User: Here is the target, a Bacteroidota protein annotated as a nuclear pore complex subunit, possibly just one domain of it: MDILKIESTKDTPTVILNPITNVFEISGKSHPENIREFFKPIFEWLDNYYTEVKGKKDTKIEFNLNYIYVNSSSFKYLIVLIKKLKEFYESGVYVEFVWHYEQDDDDMKESGFELFEMSEINIPFRYASYIDDDNE

And the starting design, a 70-residue minibinder: MSEEERKRIAEELYERGRVLMRGLLQSLKEKEAEKARNGEGKLTKEERMAILERYDESNAEVDRRLRAVQ

Predicted complex (target, then binder):
């Protein structure tokens, strides 16, 4: 199956779902006009991916979430995303979520903490801070 | 409107969105704490959605203004 690549816009993040590396990423600013339509291709791709890897105990997914802005509607859909990946984990597909945040962005750090608390996450997850004091 | 004015207004709107999100998350924490004090367990899905819904209109307004200025 093909890589899903969605280029960012002013109000939607970059998405890269790579089935060769199993490194998945959503990154950037998220305040789309229609959050359901933004996530529709993502959820459809994940459903197809699941049918191809279901029952393969050696499959490991790293799901990177790297927001610099996330609104409430996007936050609601991240809860749905986590619930979907929990179903993958229960079928034997290893899944780890990684919440990325800039080291001095306390709001984004707190958003990740609350996301995982509200999702009642019981699959692997971790936090990863970064420093962005230049173009890197 | 100049490009510099557009950027300044957009940054103010992003900050307003961050403040709204902070308030939303704080409301969730406060409800969880209230339930804990009363021995009522964790937030239900209905309670969570009700709190999220309180912020829907305010967040949608920020989103609309961001689209208009960008």
């Amino acid at each position: 199956m093909d890589i899903l690549k969605i280029e960012s816009t002013k109000d939607t993040p970059t998405v890269i779902l790579n089935p060769i590396t199993n490194v998945f990423e959503i990154s950037g600013k998220s305040h789309p006009e229609n959050i359901r339509e933004f996530f529709k291709p993502i959820f459809e791709w994940l459903d197809n991916y699941y049918t191809e890897v279901k029952g393969k105990k050696d499959t490991k997914i790293e799901f990177n979430l790297n927001y610099i802005y996330v609104n409430s509607s996007s936050f609601k859909y991240l809860i749905v995303l986590i619930k979907k990946l929990k179903e993958f984990y229960e079928s034997g597909v290893y899944v780890e979520f990684v919440w990325h945040y800039e080291q001095d962005d306390d709001d984004m750090k707190e958003s990740g903490f609350e996301l995982f608390e509200m999702s009642e996450i019981n699959i692997p997850f971790r936090y990863a801070s970064y420093i962005d004091d230049d173009n890197e | 409107m100049s490009e510099e004015e557009r950027k300044r207004i957009a940054e103010e709107l992003y900050e307003r969105g961050r403040v709204l999100m902070r308030g939303l998350l704080q409301s969730l924490k406060e409800k969880e704490a209230e339930k804990a004090r009363n021995g009522e367990g964790k937030l239900t899905k209905e309670e969570r959605m009700a709190i999220l819904e309180r912020y829907d209109e305010s967040n949608a307004e920020v989103d609309r203004r961001l689209r208009a200025v960008q």

Where do they meet?

Model: Two binder helices lie against the target's helical residues S72, F75, K76 and I79, an acidic stretch from D107 to E120 that includes M118, and loop residues such as H31, E33 and Y69. All structures and binding effects here are computed, so they are informed guesses rather than measurements. Each candidate faces the baseline, the best design so far.

User: Binder M21 rests on target S72 and F75, L24 grazes S72, and L66 meets H31. What is predicted for M21→E/L24→S/L66→G?

Model: Decline, and a steep one. No reliable pose emerges. Losing three hydrophobic side chains, and putting glycine in a helix, may be too much, but no single swap can be blamed.

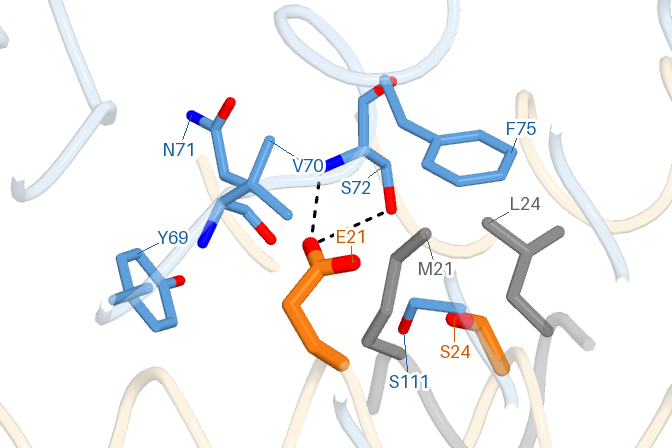
M21→E and L24→S near target S72 and F75, with old side chains gray, new ones orange and target residues blue. These views use one predicted model apiece and draw its polar contacts as dashes; the description keeps to bonds found in a majority of the models.

User: Binder L24 skims target S72, R48 hydrogen-bonds to M118's backbone, and R67 lies against E33. Does L24→F/R48→Y/R67→E outperform the baseline?

Model: No, it is predicted to underperform badly. F24 reaches target S72 and F75, Y48 meets I79 and M118 without the hydrogen bond, and E67 pairs with K10 but sits near D11. Removing two arginines beside acidic surfaces may outweigh the added packing.

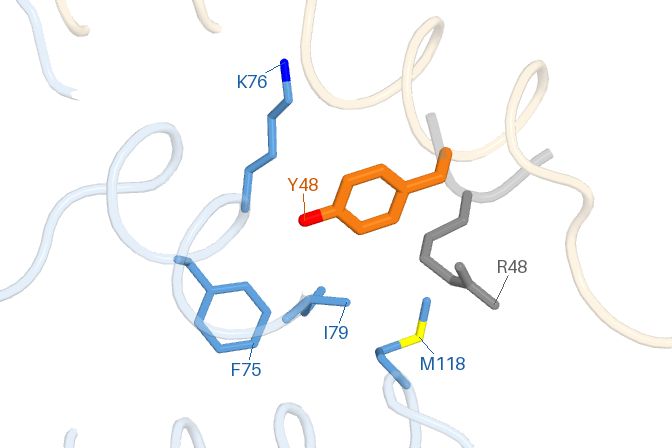
R48→Y beside target I79 and M118.

User: Is binding impaired by R67→Y alone, at that contact with target E33?

Model: Yes, it is predicted to be impaired. Tyrosine still touches E33, but probably misses the attraction a positive side chain has for it.

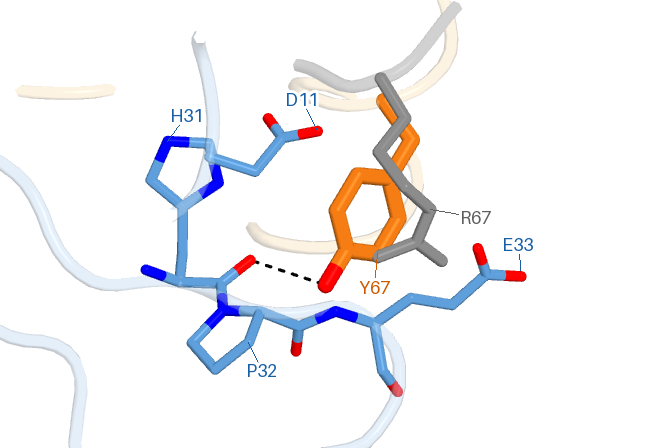
R67→Y beside target H31 and E33.

User: Binder M21 and L24 sit by target S72, while L25 touches F75, E110, S111 and E114. With M21→Y/L24→D/L25→F, is the complex more or less stable?

Model: Much less stable, as modelled, with no dependable pose. Two rings may crowd this face, or the aspartate may be poorly accommodated.

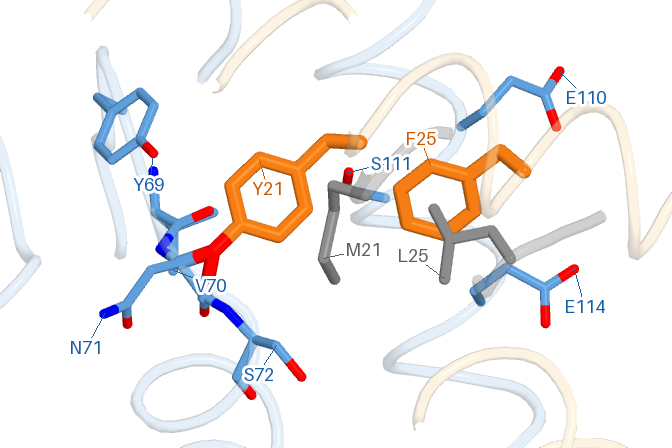
M21→Y and L25→F near target S72, E110 and E114.

User: Binder L28 contacts target M118, binder K29 pairs with E110, and M49 leans on K76. I'm worried L28→V/K29→N/M49→D might wreck binding. Should I be?

Model: Yes, binding is predicted to worsen sharply, and the binder cannot be placed with confidence. Giving up a salt bridge and hydrophobic bulk together is a plausible cause.

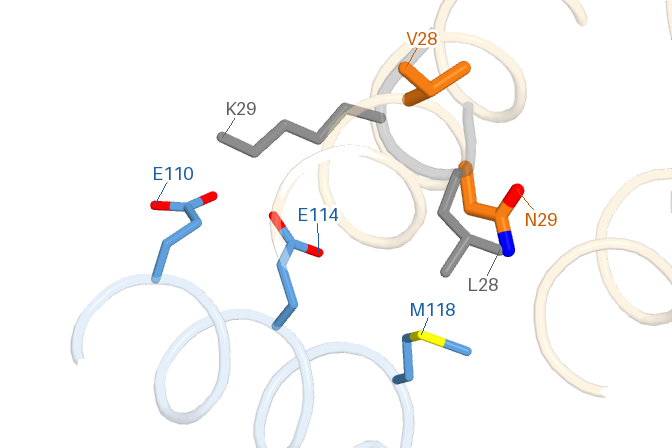
L28→V and K29→N, overlaid on the earlier pose, near target E110 and M118.

User: Binder K45 is close to the like-charged target K83, N59 hydrogen-bonds to S72, and R67 touches E33. Your forecast for K45→R/N59→E/R67→E?

Model: Decline. E59 adds hydrogen bonds to the backbone of target S72 and S73, but R45 remains near K83, and E67 faces D11 and E33. Repulsion may outweigh the gain.

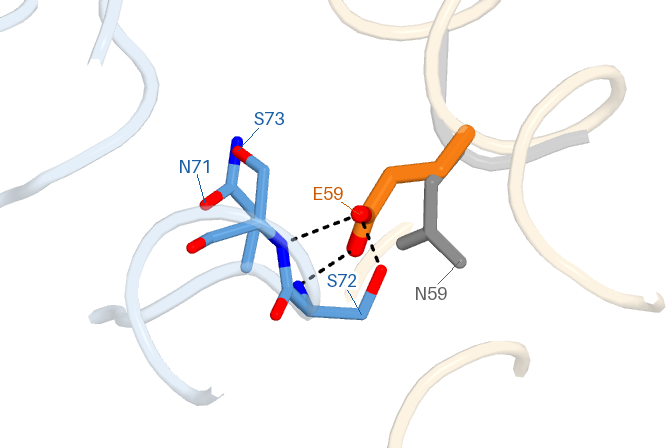
N59→E beside target N71, S72 and S73.

User: Does M21→R, replacing the methionine against target S72 and F75, beat the baseline?

Model: Yes, it is predicted to outperform, and becomes the new baseline. R21 only brushes target V70 and S111. Binder R22 and L25 settle against D107 and K45 against E120, while some other packing is lost. The contacts don't clearly explain the gain, though positive charge may suit the nearby acidic residues.

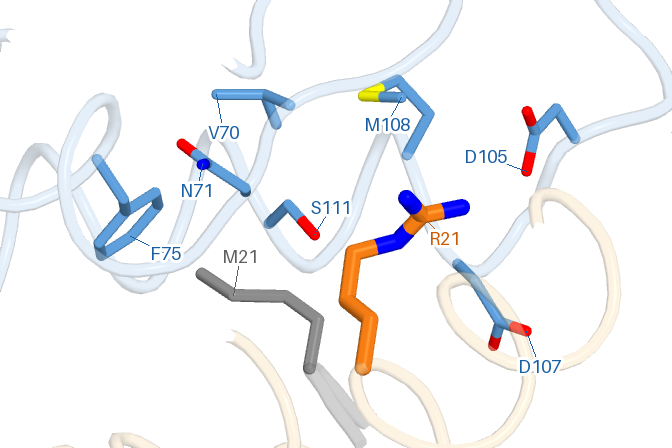
M21→R among target V70, F75, D107 and S111.

User: Now binder R21 brushes target V70 and S111, R22 pairs with D107, and D56 bonds to S72 and K76. Does R21→V/R22→Y/D56→Q impair binding?

Model: Yes, severely, in the prediction. V21 keeps its light contacts, Y22 has no lasting partner, and Q56 only hydrogen-bonds to target K76. The lost salt bridges to D107 and K76 are likely contributors.

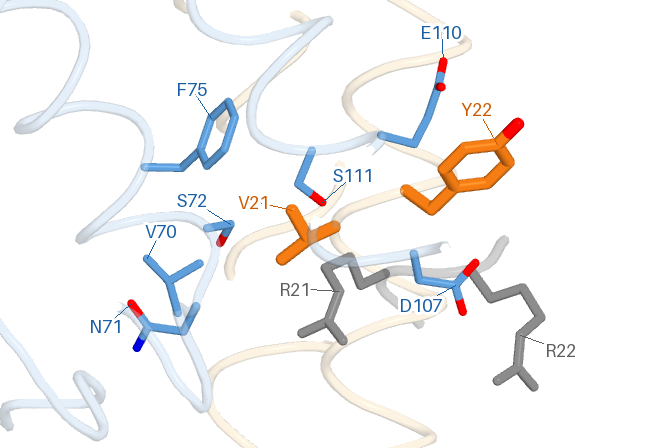
R21→V and R22→Y near target V70, D107 and S111.

User: Binder L28 now rests on target E114. Would L28→F make the complex more or less stable?

Model: About equally stable, by prediction. The ring reaches target M118 as well, so there seems to be room but little reward. The baseline keeps leucine.

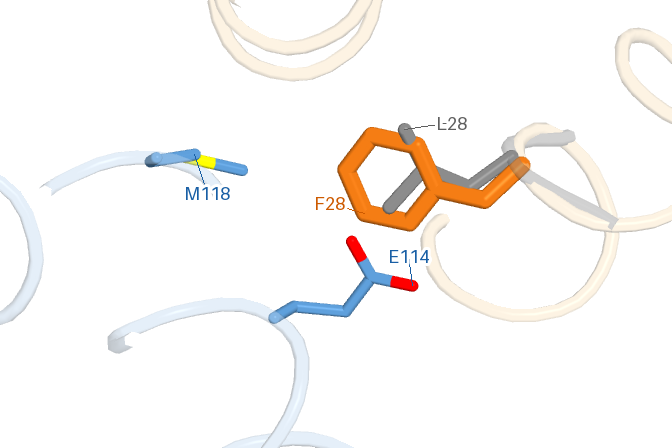
L28→F beside target E114 and M118.

User: Binder M49 now just grazes target I79. Should I fear that M49→S will ruin binding?

Model: Yes, predicted binding falls a long way. Serine makes no persistent contact, and binder R48 and L52 lose packing against target E117 and F75. Methionine may support its neighbours more than its own light contact suggests.

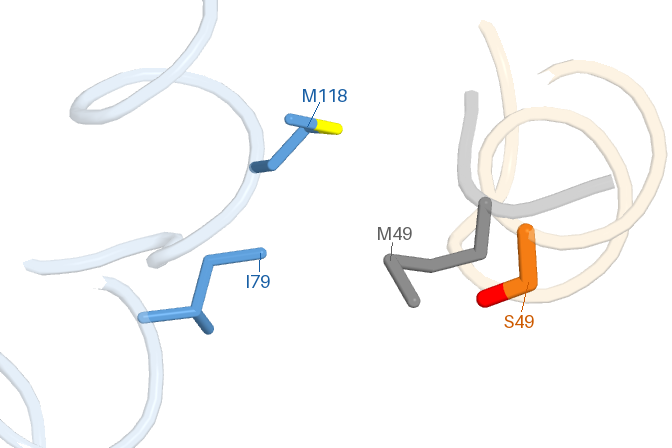
M49→S near target I79 and M118.

User: Binder L66 lies against target H31. What effect is expected from L66→N?

Model: None. Asparagine keeps that contact, and binder N59 and D63 gain hydrogen bonds to target Y69. A polar side chain of similar size apparently serves, but the baseline stays.

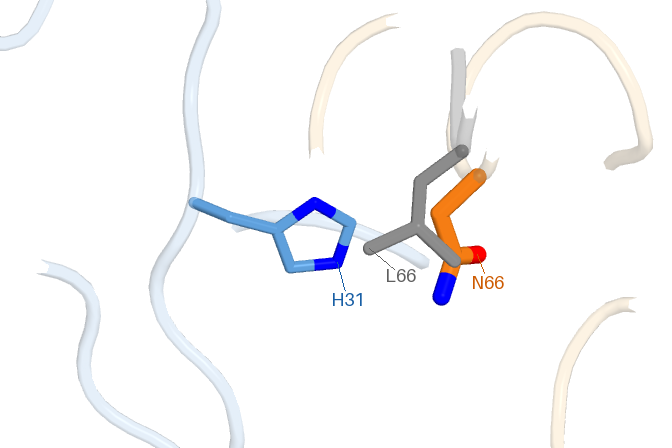
L66→N beside target H31.

User: Binder R16 has no regular target contact, K45 touches target E120 close to K83, and M49 grazes I79. Does R16→E/K45→A/M49→L do better than the baseline?

Model: Yes, it is predicted to, and all three swaps carry forward. E16 stays off the target, A45 nestles against M118 and E120, and L49 lightly touches I79 and M118. Relieving repulsion with K83 while keeping position 49 hydrophobic could explain it, though no swap is isolated.

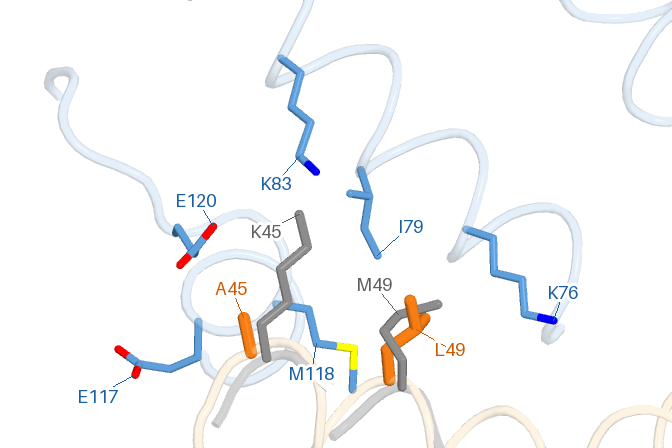
K45→A and M49→L near target I79, K83, M118 and E120.

User: Binder M1 sits in a loop, clear of the target. Is binding impaired by M1→L?

Model: No, predicted binding is preserved. Leucine makes no stable contact either, and the baseline is unchanged.

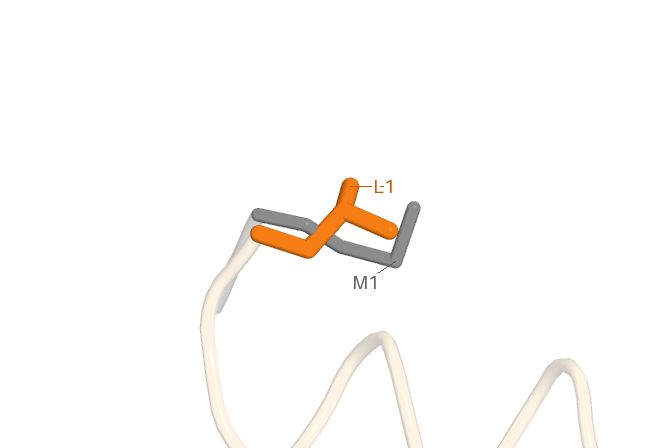
M1→L, with no target residue close enough to draw.

User: Binder R22 pairs with target D107, R48 now pairs with E114 and E117, and L52 rests on K76 and M118. Is the complex more or less stable with R22→A/R48→M/L52→R?

Model: Far less stable, as computed. A22 loses its partner, M48 moves to target I79 and S119, and R52 pairs with E114 and hydrogen-bonds to S72. The pose shifts, costing binder Y14 its hold on target K10, K29 and H31. The new salt bridge apparently cannot make up for the losses.

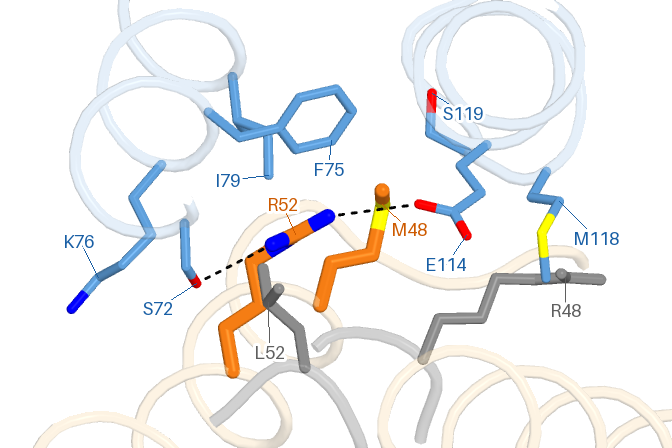
L52→R and R48→M near target K76, I79 and E114.

User: Back to binder L66, against target H31. Should I worry about L66→A?

Model: Yes, binding is predicted to worsen. Alanine hardly reaches H31. The same hydrogen bonds to target Y69 appear as with asparagine, so the difference probably lies in side-chain size.

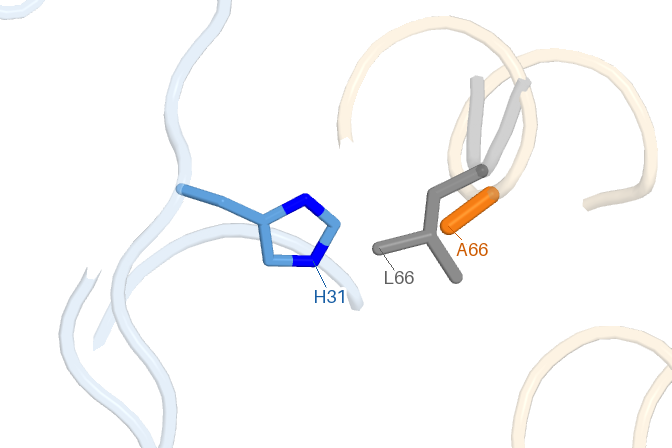
L66→A beside target H31.

User: Binder L25 sits against target D107 and E110. A verdict on the predicted effect of L25→M?

Model: Decline. Methionine touches target E110, S111 and E114 but leaves D107, and binder R21 loses a hydrogen bond that it makes in this baseline to V70's backbone. Despite small gains elsewhere, leucine's branched shape may seat this helix better.

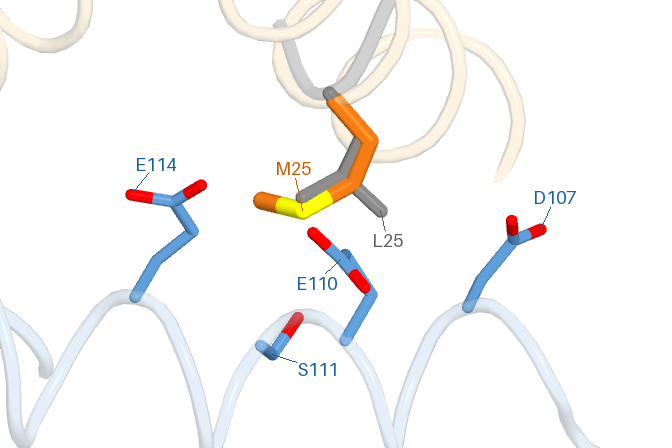
L25→M among target D107, E110, S111 and E114.

User: Binder R48 pairs with target E114 and E117, L52 touches K76 and M118, and R67 meets E33. Does R48→Y/L52→V/R67→H outperform the baseline?

Model: No, it is predicted to fall far short, and adopts a different pose. Y48 lands by target V80, K83, K84 and E87, V52 meets K76, Y77 and V80, and H67 loses contact. Those new contacts probably reflect a binder that has lost its anchors.

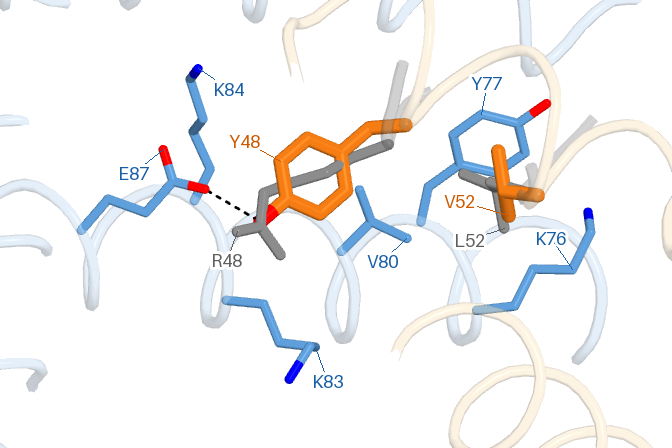
R48→Y and L52→V near target Y77, V80 and E87, with the old binder overlaid on the new pose.

User: Does R48→K alone impair binding, given the arginine's salt bridges to target E114 and E117?

Model: No, binding is predicted to hold level. Lysine keeps those bridges and the packing against target E117 and M118, suggesting that a long, positive side chain is what counts. The baseline keeps arginine.

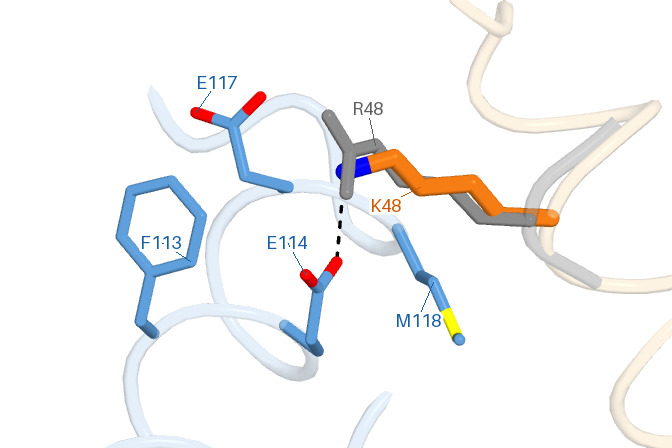
R48→K beside target E114, E117 and M118.

User: Which design comes out best overall?

Model: The one carrying R16→E/M21→R/K45→A/M49→L, with a confidently modelled interface and better predicted binding than the start: MSEEERKRIAEELYEEGRVLRRGLLQSLKEKEAEKARNGEGKLTAEERLAILERYDESNAEVDRRLRAVQ

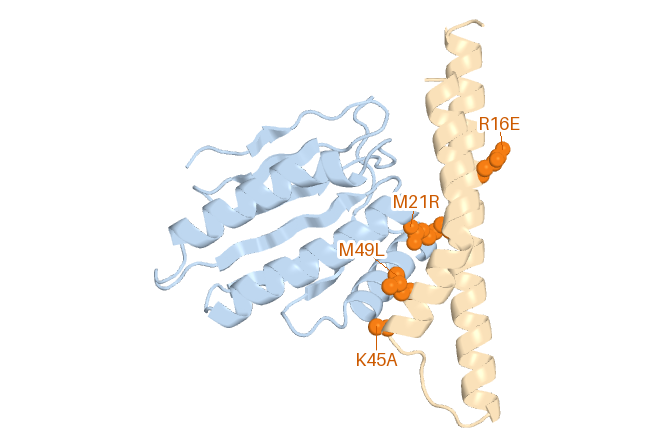
The final complex, with the target pale blue, the binder pale orange and side chains that differ from the start as orange spheres.

User: So what does this target want from a binder?

Model: The predictions favor positive side chains facing its acidic residues: binder R22 at target D107, arginine or lysine at 48 for E114 and E117, and R67 by E33. Arginine also beats methionine at 21, ending up against target F75 and bonded to V70's backbone.

They favor leucine at binder 25, a hydrophobic residue at 49, and enough bulk at 66 to reach target H31, where leucine and asparagine do equally well. Binder L52 and D56 hold target K76, and A45 avoids repelling K83, though evidence for these, as for R22, comes only from combined swaps. Binder Y14, N59 and D63 complete the hydrogen bonding around target H31, N71 and S72.

The things to avoid are stripping away those charge pairs, shrinking 49 to serine or 66 to alanine, and assuming that extra contacts alone will improve predicted binding.